# Side-chain swaps in a minibinder against an ArsR-type protein

The target was an HTH ArsR-type domain-containing protein from Verrucomicrobiota, or possibly one domain of it. Its site was largely helical and hydrophobic, with basic residues along one stretch.

Target sequence: MTSITTDRRVEIIKALAHPVRLEIAQSLADGPRCVSDFVEKFGCDMSTVSKHLTLMRKAGWVSCEKKGLQVYYQLSCECLPTFLRCIESIGEDTSACDC

Starting 75-residue minibinder: PSPIAVFQELLNEVADLIAAGDVKGMRRKTRRRARELLSSPREARDFAEYFIRFFMPVMRKFMPEQAAAAEANHQ

Folding the sequences together gives this model.
């Protein structure tokens, strides 16, 4: 893979810097989800959820796979679910997080 | 403030340092800002170390030649 431009690097990092996209990432830590699952969870329209998922997929934080008639998304980064669990446990009990 | 809100704010502040591969700058600013954003010194320290540990591999991926050189010089 060729070197990534500075603008591309910022794009990848900033893909996680949004409350809805972090909520999406937290949901995906429990397993793959499809767009309709997020529409129901967040109460926003399909196009808004799809824009967030597309941005995260383009940045490489999620990937997608067709399963029958639905497109399912899953986290691409093995460390992200662990990290999200770690930061959510801060203020409760951080001794259990070993990442 | 929730840990997710702290993460969002901190990431917006250090994204350019991460993208530039400025490891020292990123570590220093992350630790300082976490102490300012979180009320408990222990929570701030733990948050900062989790944040740094998560993004270190990302920074290595952005600059494989510099990361490889730094590791080679650490003999």
């Amino acid at each position: 893979m060729t070197s990534i431009t500075t603008d591309r690097r910022v794009e990848i990092i900033k893909a996680l810097a949004h409350p809805v996209r972090l909520e999406i990432a937290q949901s995906l830590a429990d397993g793959p989800r499809c767009v309709s699952d997020f529409v129901e969870k967040f109460g926003c329209d399909m196009s808004t959820v799809s824009k967030h998922l597309t941005l995260m997929r383009k940045a490489g934080w999620v990937s997608c796979e067709k399963k029958g008639l639905q497109v399912y998304y899953q986290l691409s980064c093995e460390c992200l679910p662990t990290f999200l669990r770690c930061i959510e446990s801060i203020g409760e009990d951080t001794s259990a997080c070993d990442c | 403030p929730s840990p997710i809100a702290v993460f969002q704010e901190l990431l917006n502040e250090v994204a350019d340092l991460i993208a530039a591969g400025d490891v020292k700058g990123m570590r220093r600013k992350t630790r300082r800002r976490a102490r300012e954003l979180l009320s408990s010194p222990r929570e701030a320290r733990d948050f900062a170390e989790y944040f740094i540990r998560f993004f270190m591999p990302v920074m290595r991926k952005f600059m494989p030649e510099q990361a490889a050189a730094a590791e080679a010089n650490h003999q």

Binder helix 1 lay mainly along the target between Arg9 and Gln26, while helix 3 covered target Trp61, Phe83, Ile87 and Ile90. Below, residues belong to the binder unless marked as the target's. All structures were predicted and all outcomes computed from their interfaces; nothing was measured.

## Helix 3, the following loop and the middle of helix 1

Predicted affinity after Arg53Ser + Met63Phe stood below that of the starting design. Arg53 had lacked a steady partner, and loop residue Met63 had only grazed target Arg9. The variant could not be placed reliably, so the contacts explained little, and neither swap could be singled out.

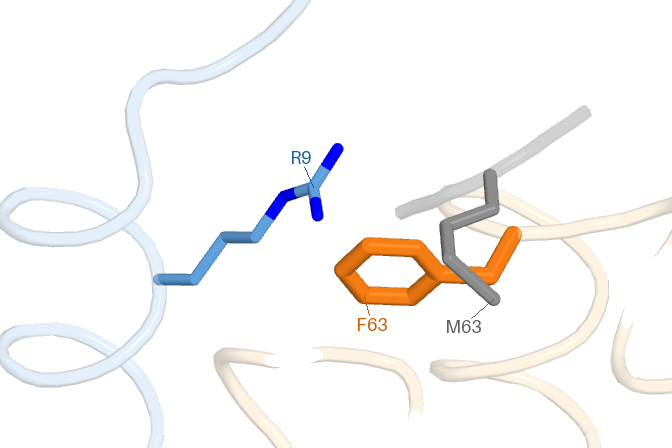
Met63Phe laid onto the earlier pose, with the old side chain gray, the new one orange and target Arg9 blue. Each close-up shows one of several predicted models, with close polar atoms joined by dashes; the description keeps to bonds found in a majority of the models.

With Ala15Phe in place, modelled binding fell. Ala15, in helix 1, had rested against target Lys14. A rigid ring may have been hard to fit where a methyl group sat, though no dependable pose emerged to show this.

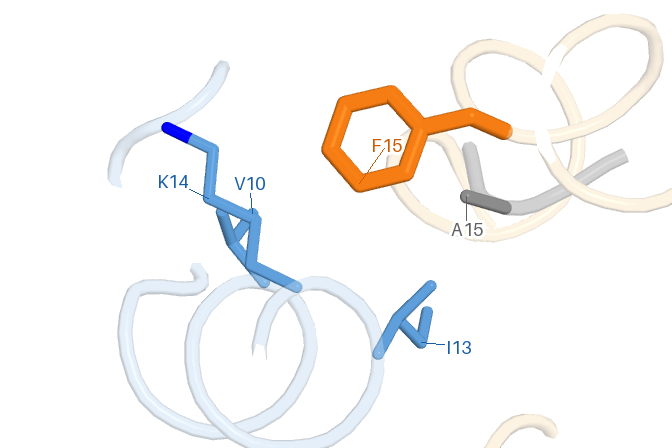
Ala15Phe beside target Val10, Ile13 and Lys14.

Checked in silico, Phe54Leu looked like a downgrade. Phe54 had reached from helix 3 into a hydrophobic cluster of target Trp61, Cys79, Leu80 and Phe83. Leucine probably matched that surface less well than the flat ring, although the variant's placement was uncertain.

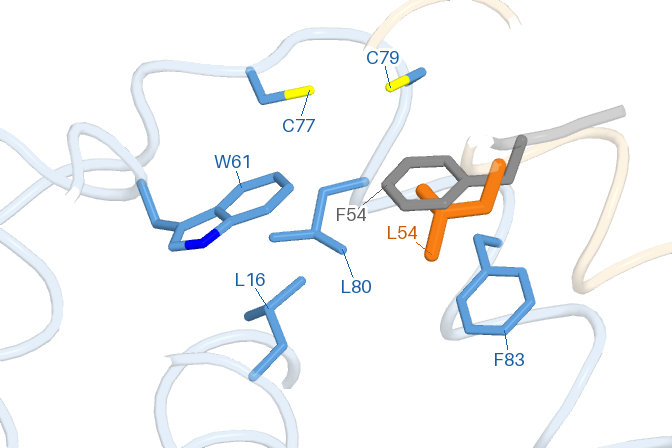
Phe54Leu among target Trp61, Cys79, Leu80 and Phe83.

Once Tyr50Phe + Phe54Trp was made, the binder was predicted to grip more loosely than the starting design. Tyr50 had lain against target Phe83, Cys86 and Ile90. The pair removed its hydroxyl and enlarged the ring one turn away; with no trustworthy pose, either change could have been responsible.

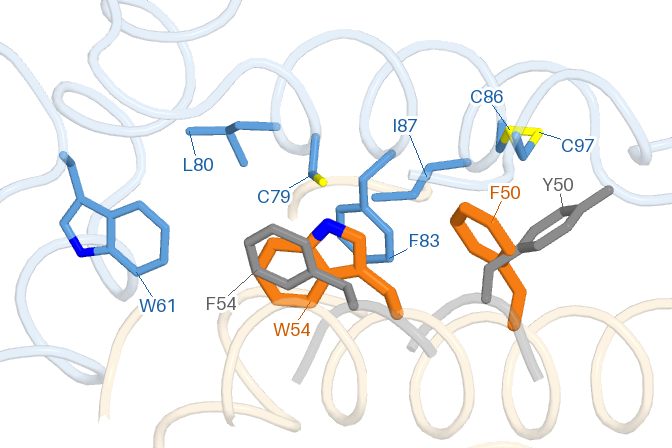
Tyr50Phe + Phe54Trp near target Trp61, Phe83, Cys86 and Ile87.

## Around target Ile90, Leu22 and Arg9

With Asp46Arg included, the binder was expected to outbind the starting design. Asp46 had only brushed target Ile90, whereas arginine settled against it, plausibly through its longer hydrocarbon stem. A positive charge might also have suited the target's acidic tail. Phe62 gained contact with target Ile4, and this variant became the best design so far.

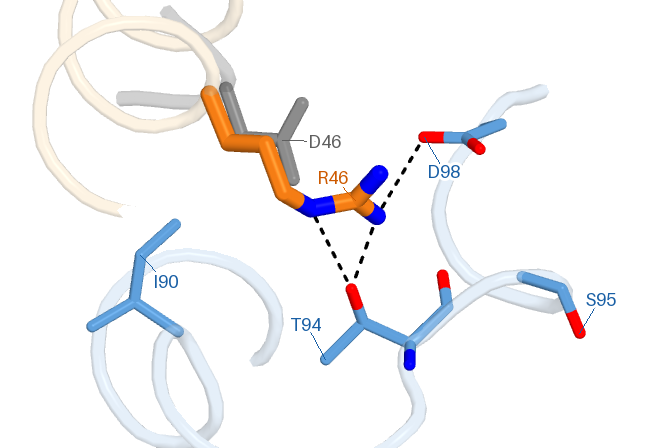
Asp46Arg with target Ile90, Thr94, Ser95 and Asp98.

Computed against the best design so far, Phe7Trp + Glu43Val came out negative for binding. In helix 1, Trp7 kept the old ring's contacts with target Leu16, Leu22 and Phe83 and hydrogen-bonded to the backbone of target Leu16, but lost target Ile87. In helix 3, Val43 kept target Ile90 but lost target Gly91. Arg46 and Tyr50 also shed packing, so the losses apparently outweighed the gains.

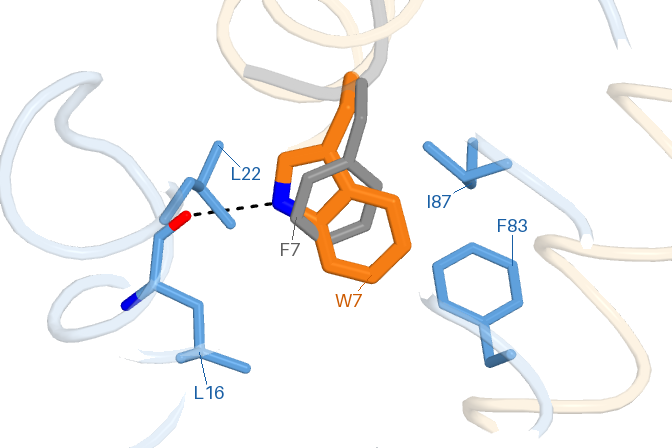
Phe7Trp among target Leu16, Leu22, Phe83 and Ile87.

Predicted affinity after Phe47Glu + Phe62Met stood far below that of the best design so far. Phe47 had covered target Ile87 and Ile90, and Phe62, at the end of helix 3, had met target Ile4, Arg9 and Ile13. A carboxylate facing isoleucines was a likely cost, but the swaps came together and gave no reliable pose.

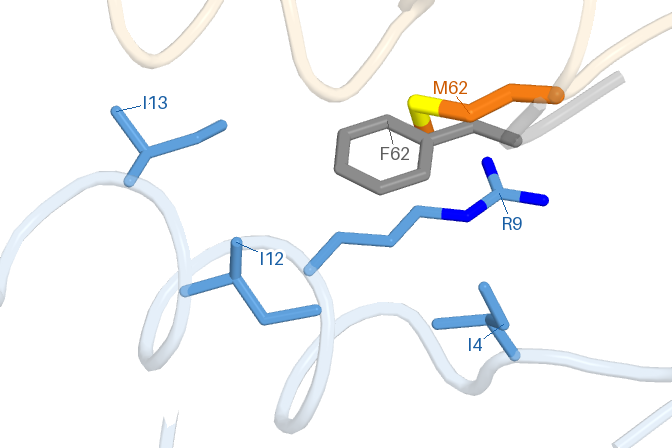
Phe62Met laid onto the earlier pose beside target Ile4, Arg9, Ile12 and Ile13.

With Phe7Ala in place, modelled binding rose. Alanine gave up the ring's packing and only skimmed target Leu22 and Ile87. Further along helix 1, however, Asn12 gained a hydrogen bond to the backbone of target Ala17, Ala15 replaced Leu11 against target Ile13, and Ala19 met target Val10. Less bulk may have let the helix seat better. The swap was carried forward with Asp46Arg.

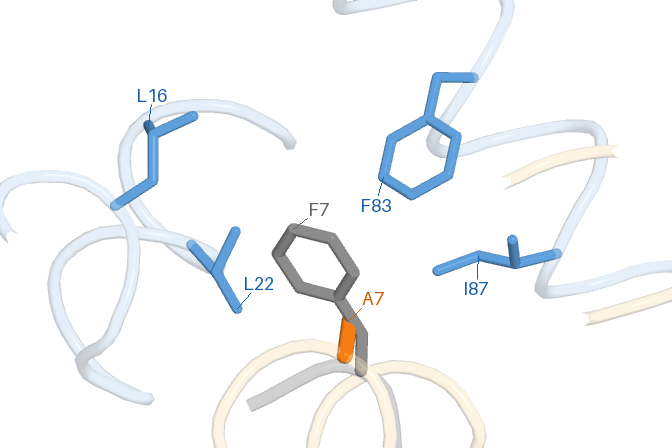
Phe7Ala among target Leu16, Leu22, Phe83 and Ile87.

Checked in silico, Phe62Lys looked like a severe downgrade. The ring had lain against target Arg9, Ile12 and Ile13. Lysine may have been repelled by that arginine, although the variant's position on the target remained unresolved.

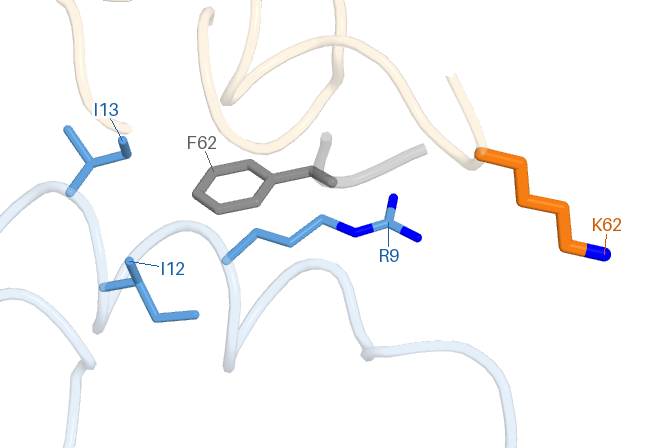
Phe62Lys laid onto the earlier pose beside target Arg9, Ile12 and Ile13.

Once Glu43Asn was made, the predicted grip was looser than that of the best design so far. Glutamate had spanned target Ile90 and Gly91; the shorter asparagine scarcely reached the isoleucine. The binder shifted, and Asn12 traded its hydrogen bond with target Ala17 for one with target Lys14. Side-chain reach at position 43 may have helped hold the pose.

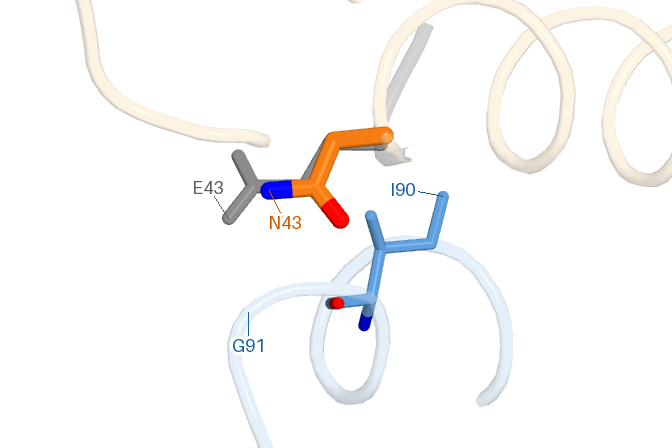
Glu43Asn beside target Ile90 and Gly91.

## Helix 1 and the aromatic face of helix 3

With Gln8Ala + Phe55Leu included, the binder was expected to outbind the best design so far by a wide margin. Ala8 kept target His18 and Pro19 but released target Ala17, while Leu55 lost the old ring's contact with target Ile13. Meanwhile Ile4 gained target Pro19, Ala7 gained target Phe83, and Leu11 regained target Ile13. The smaller side chains perhaps let helix 1 fit more closely, though their shares could not be separated. Both were kept.

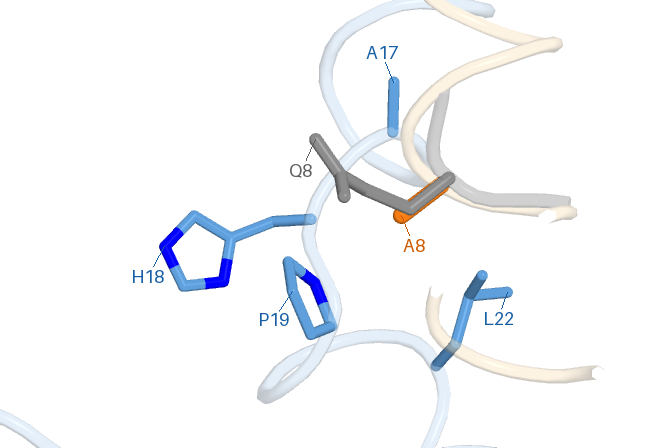
Gln8Ala near target Ala17, His18, Pro19 and Leu22.

Computed against this new best design, Glu43Ile + Tyr50Trp came out strongly negative for binding. Ile43 lost target Gly91. Tyr50 had hydrogen-bonded to target Ser95 and touched target Cys86, Ile87, Ile90 and Cys97; tryptophan lost that bond and lay against target Thr82, Phe83, Cys86 and Cys99. Leaving the isoleucines may have been costly, but neither swap was tested alone.

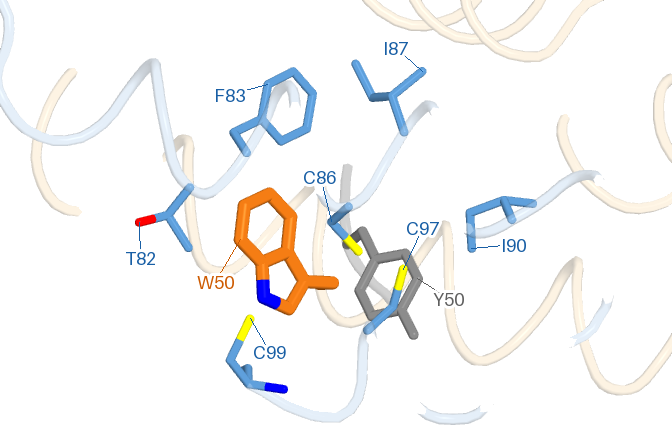
Tyr50Trp among target Thr82, Phe83, Cys86, Ile87 and Ile90.

Predicted affinity after Ala8Val stood far below that of the best design so far. Valine kept target His18 and Pro19 and added target Ala17, but Asn12 lost both its packing and its hydrogen bond there. The branched side chain probably crowded a close approach between the chains.

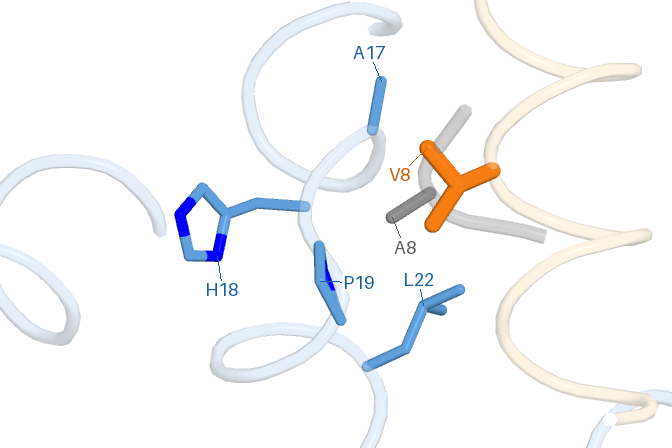
Ala8Val near target Ala17, His18, Pro19 and Leu22.

With Ala15Trp in place, modelled binding fell. Tryptophan retained target Ile13 and Lys14 and reached target Val10, but Ala19 lost that valine and Leu11 lost target Ile13. As with phenylalanine earlier, a large ring seemed to cost more than it added.

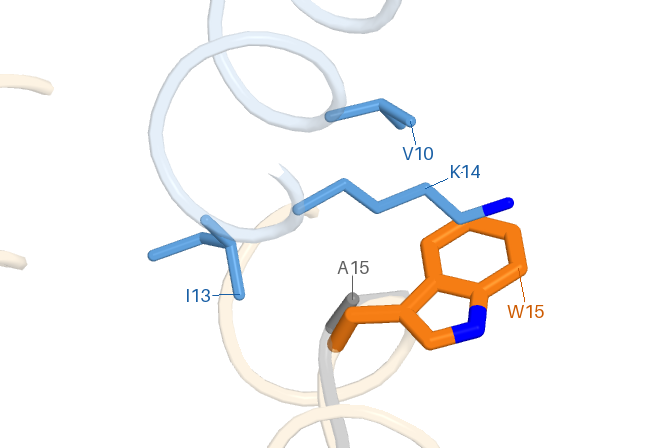
Ala15Trp beside target Val10, Ile13 and Lys14.

Checked in silico, Phe47Leu looked like a major downgrade. Phenylalanine had bridged target Ile87 and Ile90, while leucine reached only the latter. Helix 1 contacts also rearranged, with Ala19 losing its backbone hydrogen bond to target Arg9. Hydrophobic character without the ring's reach was apparently insufficient.

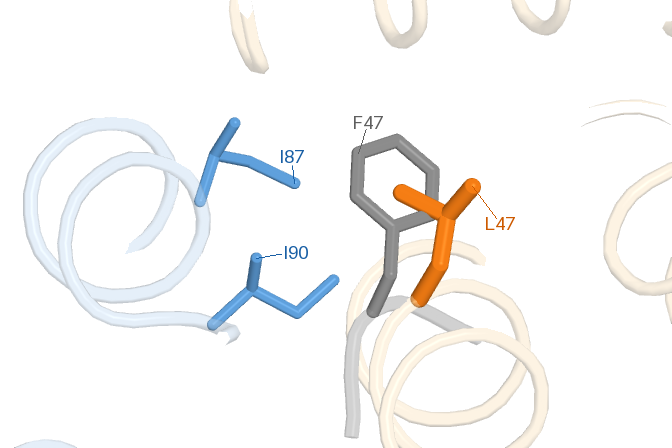
Phe47Leu beside target Ile87 and Ile90.

## The edges of the interface

Once Ile4Asn + Met63Glu was made, the binder was predicted to grip far more loosely than the best design so far. Asn4 kept target Pro19 and Leu22 and added a hydrogen bond to target Gln26. Glu63 lost methionine's contact with target Arg9 and formed no steady salt bridge despite their opposite charges. Either loss of nonpolar surface could have mattered.

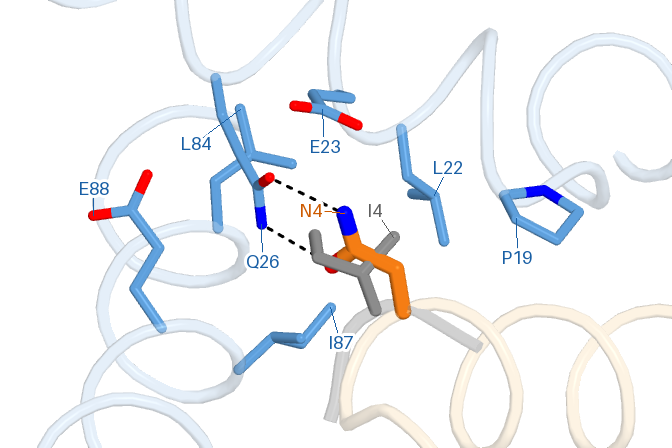
Ile4Asn near target Pro19, Leu22 and Gln26.

With Phe62Gln included, the binder was expected to track the best design so far closely. Glutamine kept no steady hold on target Arg9, Ile12 or Ile13, but target Lys14 gained a hydrogen bond from Asn12 and a salt bridge from Asp16, which may have compensated. This suggested that lysine's earlier penalty owed more to charge than to the missing ring, although the surrounding sequence had since changed. The swap was not kept.

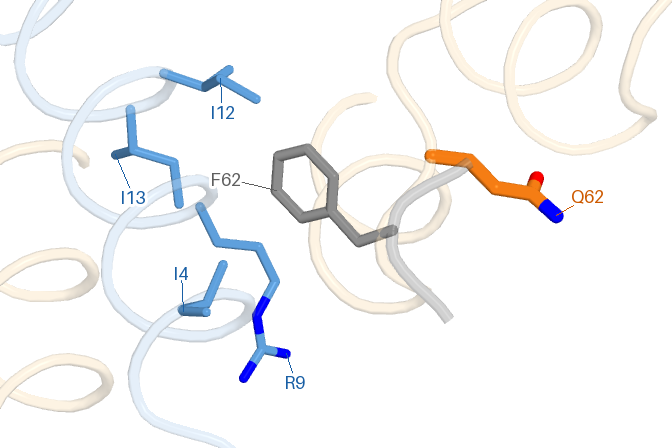
Phe62Gln beside target Ile4, Arg9, Ile12 and Ile13.

## The whole interface

The best design overall carried Phe7Ala + Gln8Ala + Asp46Arg + Phe55Leu. Its predicted binding was far better than the starting design's, and its interface was modelled with confidence.

Final sequence: PSPIAVAAELLNEVADLIAAGDVKGMRRKTRRRARELLSSPREARRFAEYFIRFLMPVMRKFMPEQAAAAEANHQ

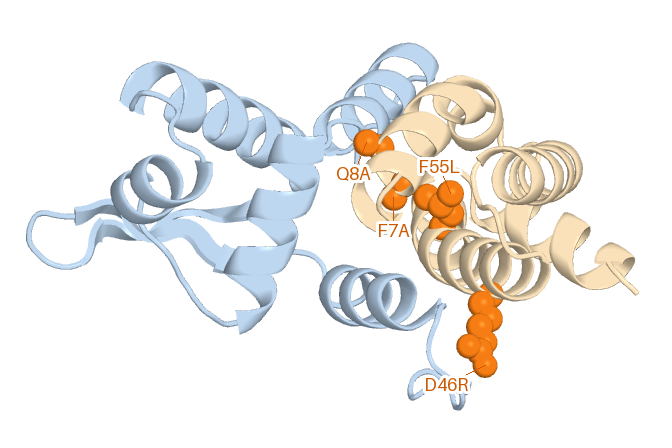
The final complex, with the target pale blue, the binder pale orange and side chains that differ from the start as orange spheres.

Along helix 1, the predictions favored small side chains: alanine at position 7 by target Phe83, at 8 by target His18 and Pro19, and at 15 by target Ile13 and Lys14. Around them, Ile4 and Leu11 supplied hydrophobic packing, and Asn12 bonded to the target's backbone.

Along helix 3, they favored specific aromatics: Phe47 across target Ile87 and Ile90, Tyr50 reaching target Ser95, and Phe54 by target Trp61 and Phe83. Long, charged Glu43 and Arg46 suited the edge near target Ile90. Support for Ile4, Tyr50, Leu55 and Met63 came only from paired swaps.

Position 62 accepted phenylalanine or neutral glutamine. The predictions argued against lysine there, a branched residue at 8, large rings at 15, a shorter side chain at 43, and leucine at 47 or 54.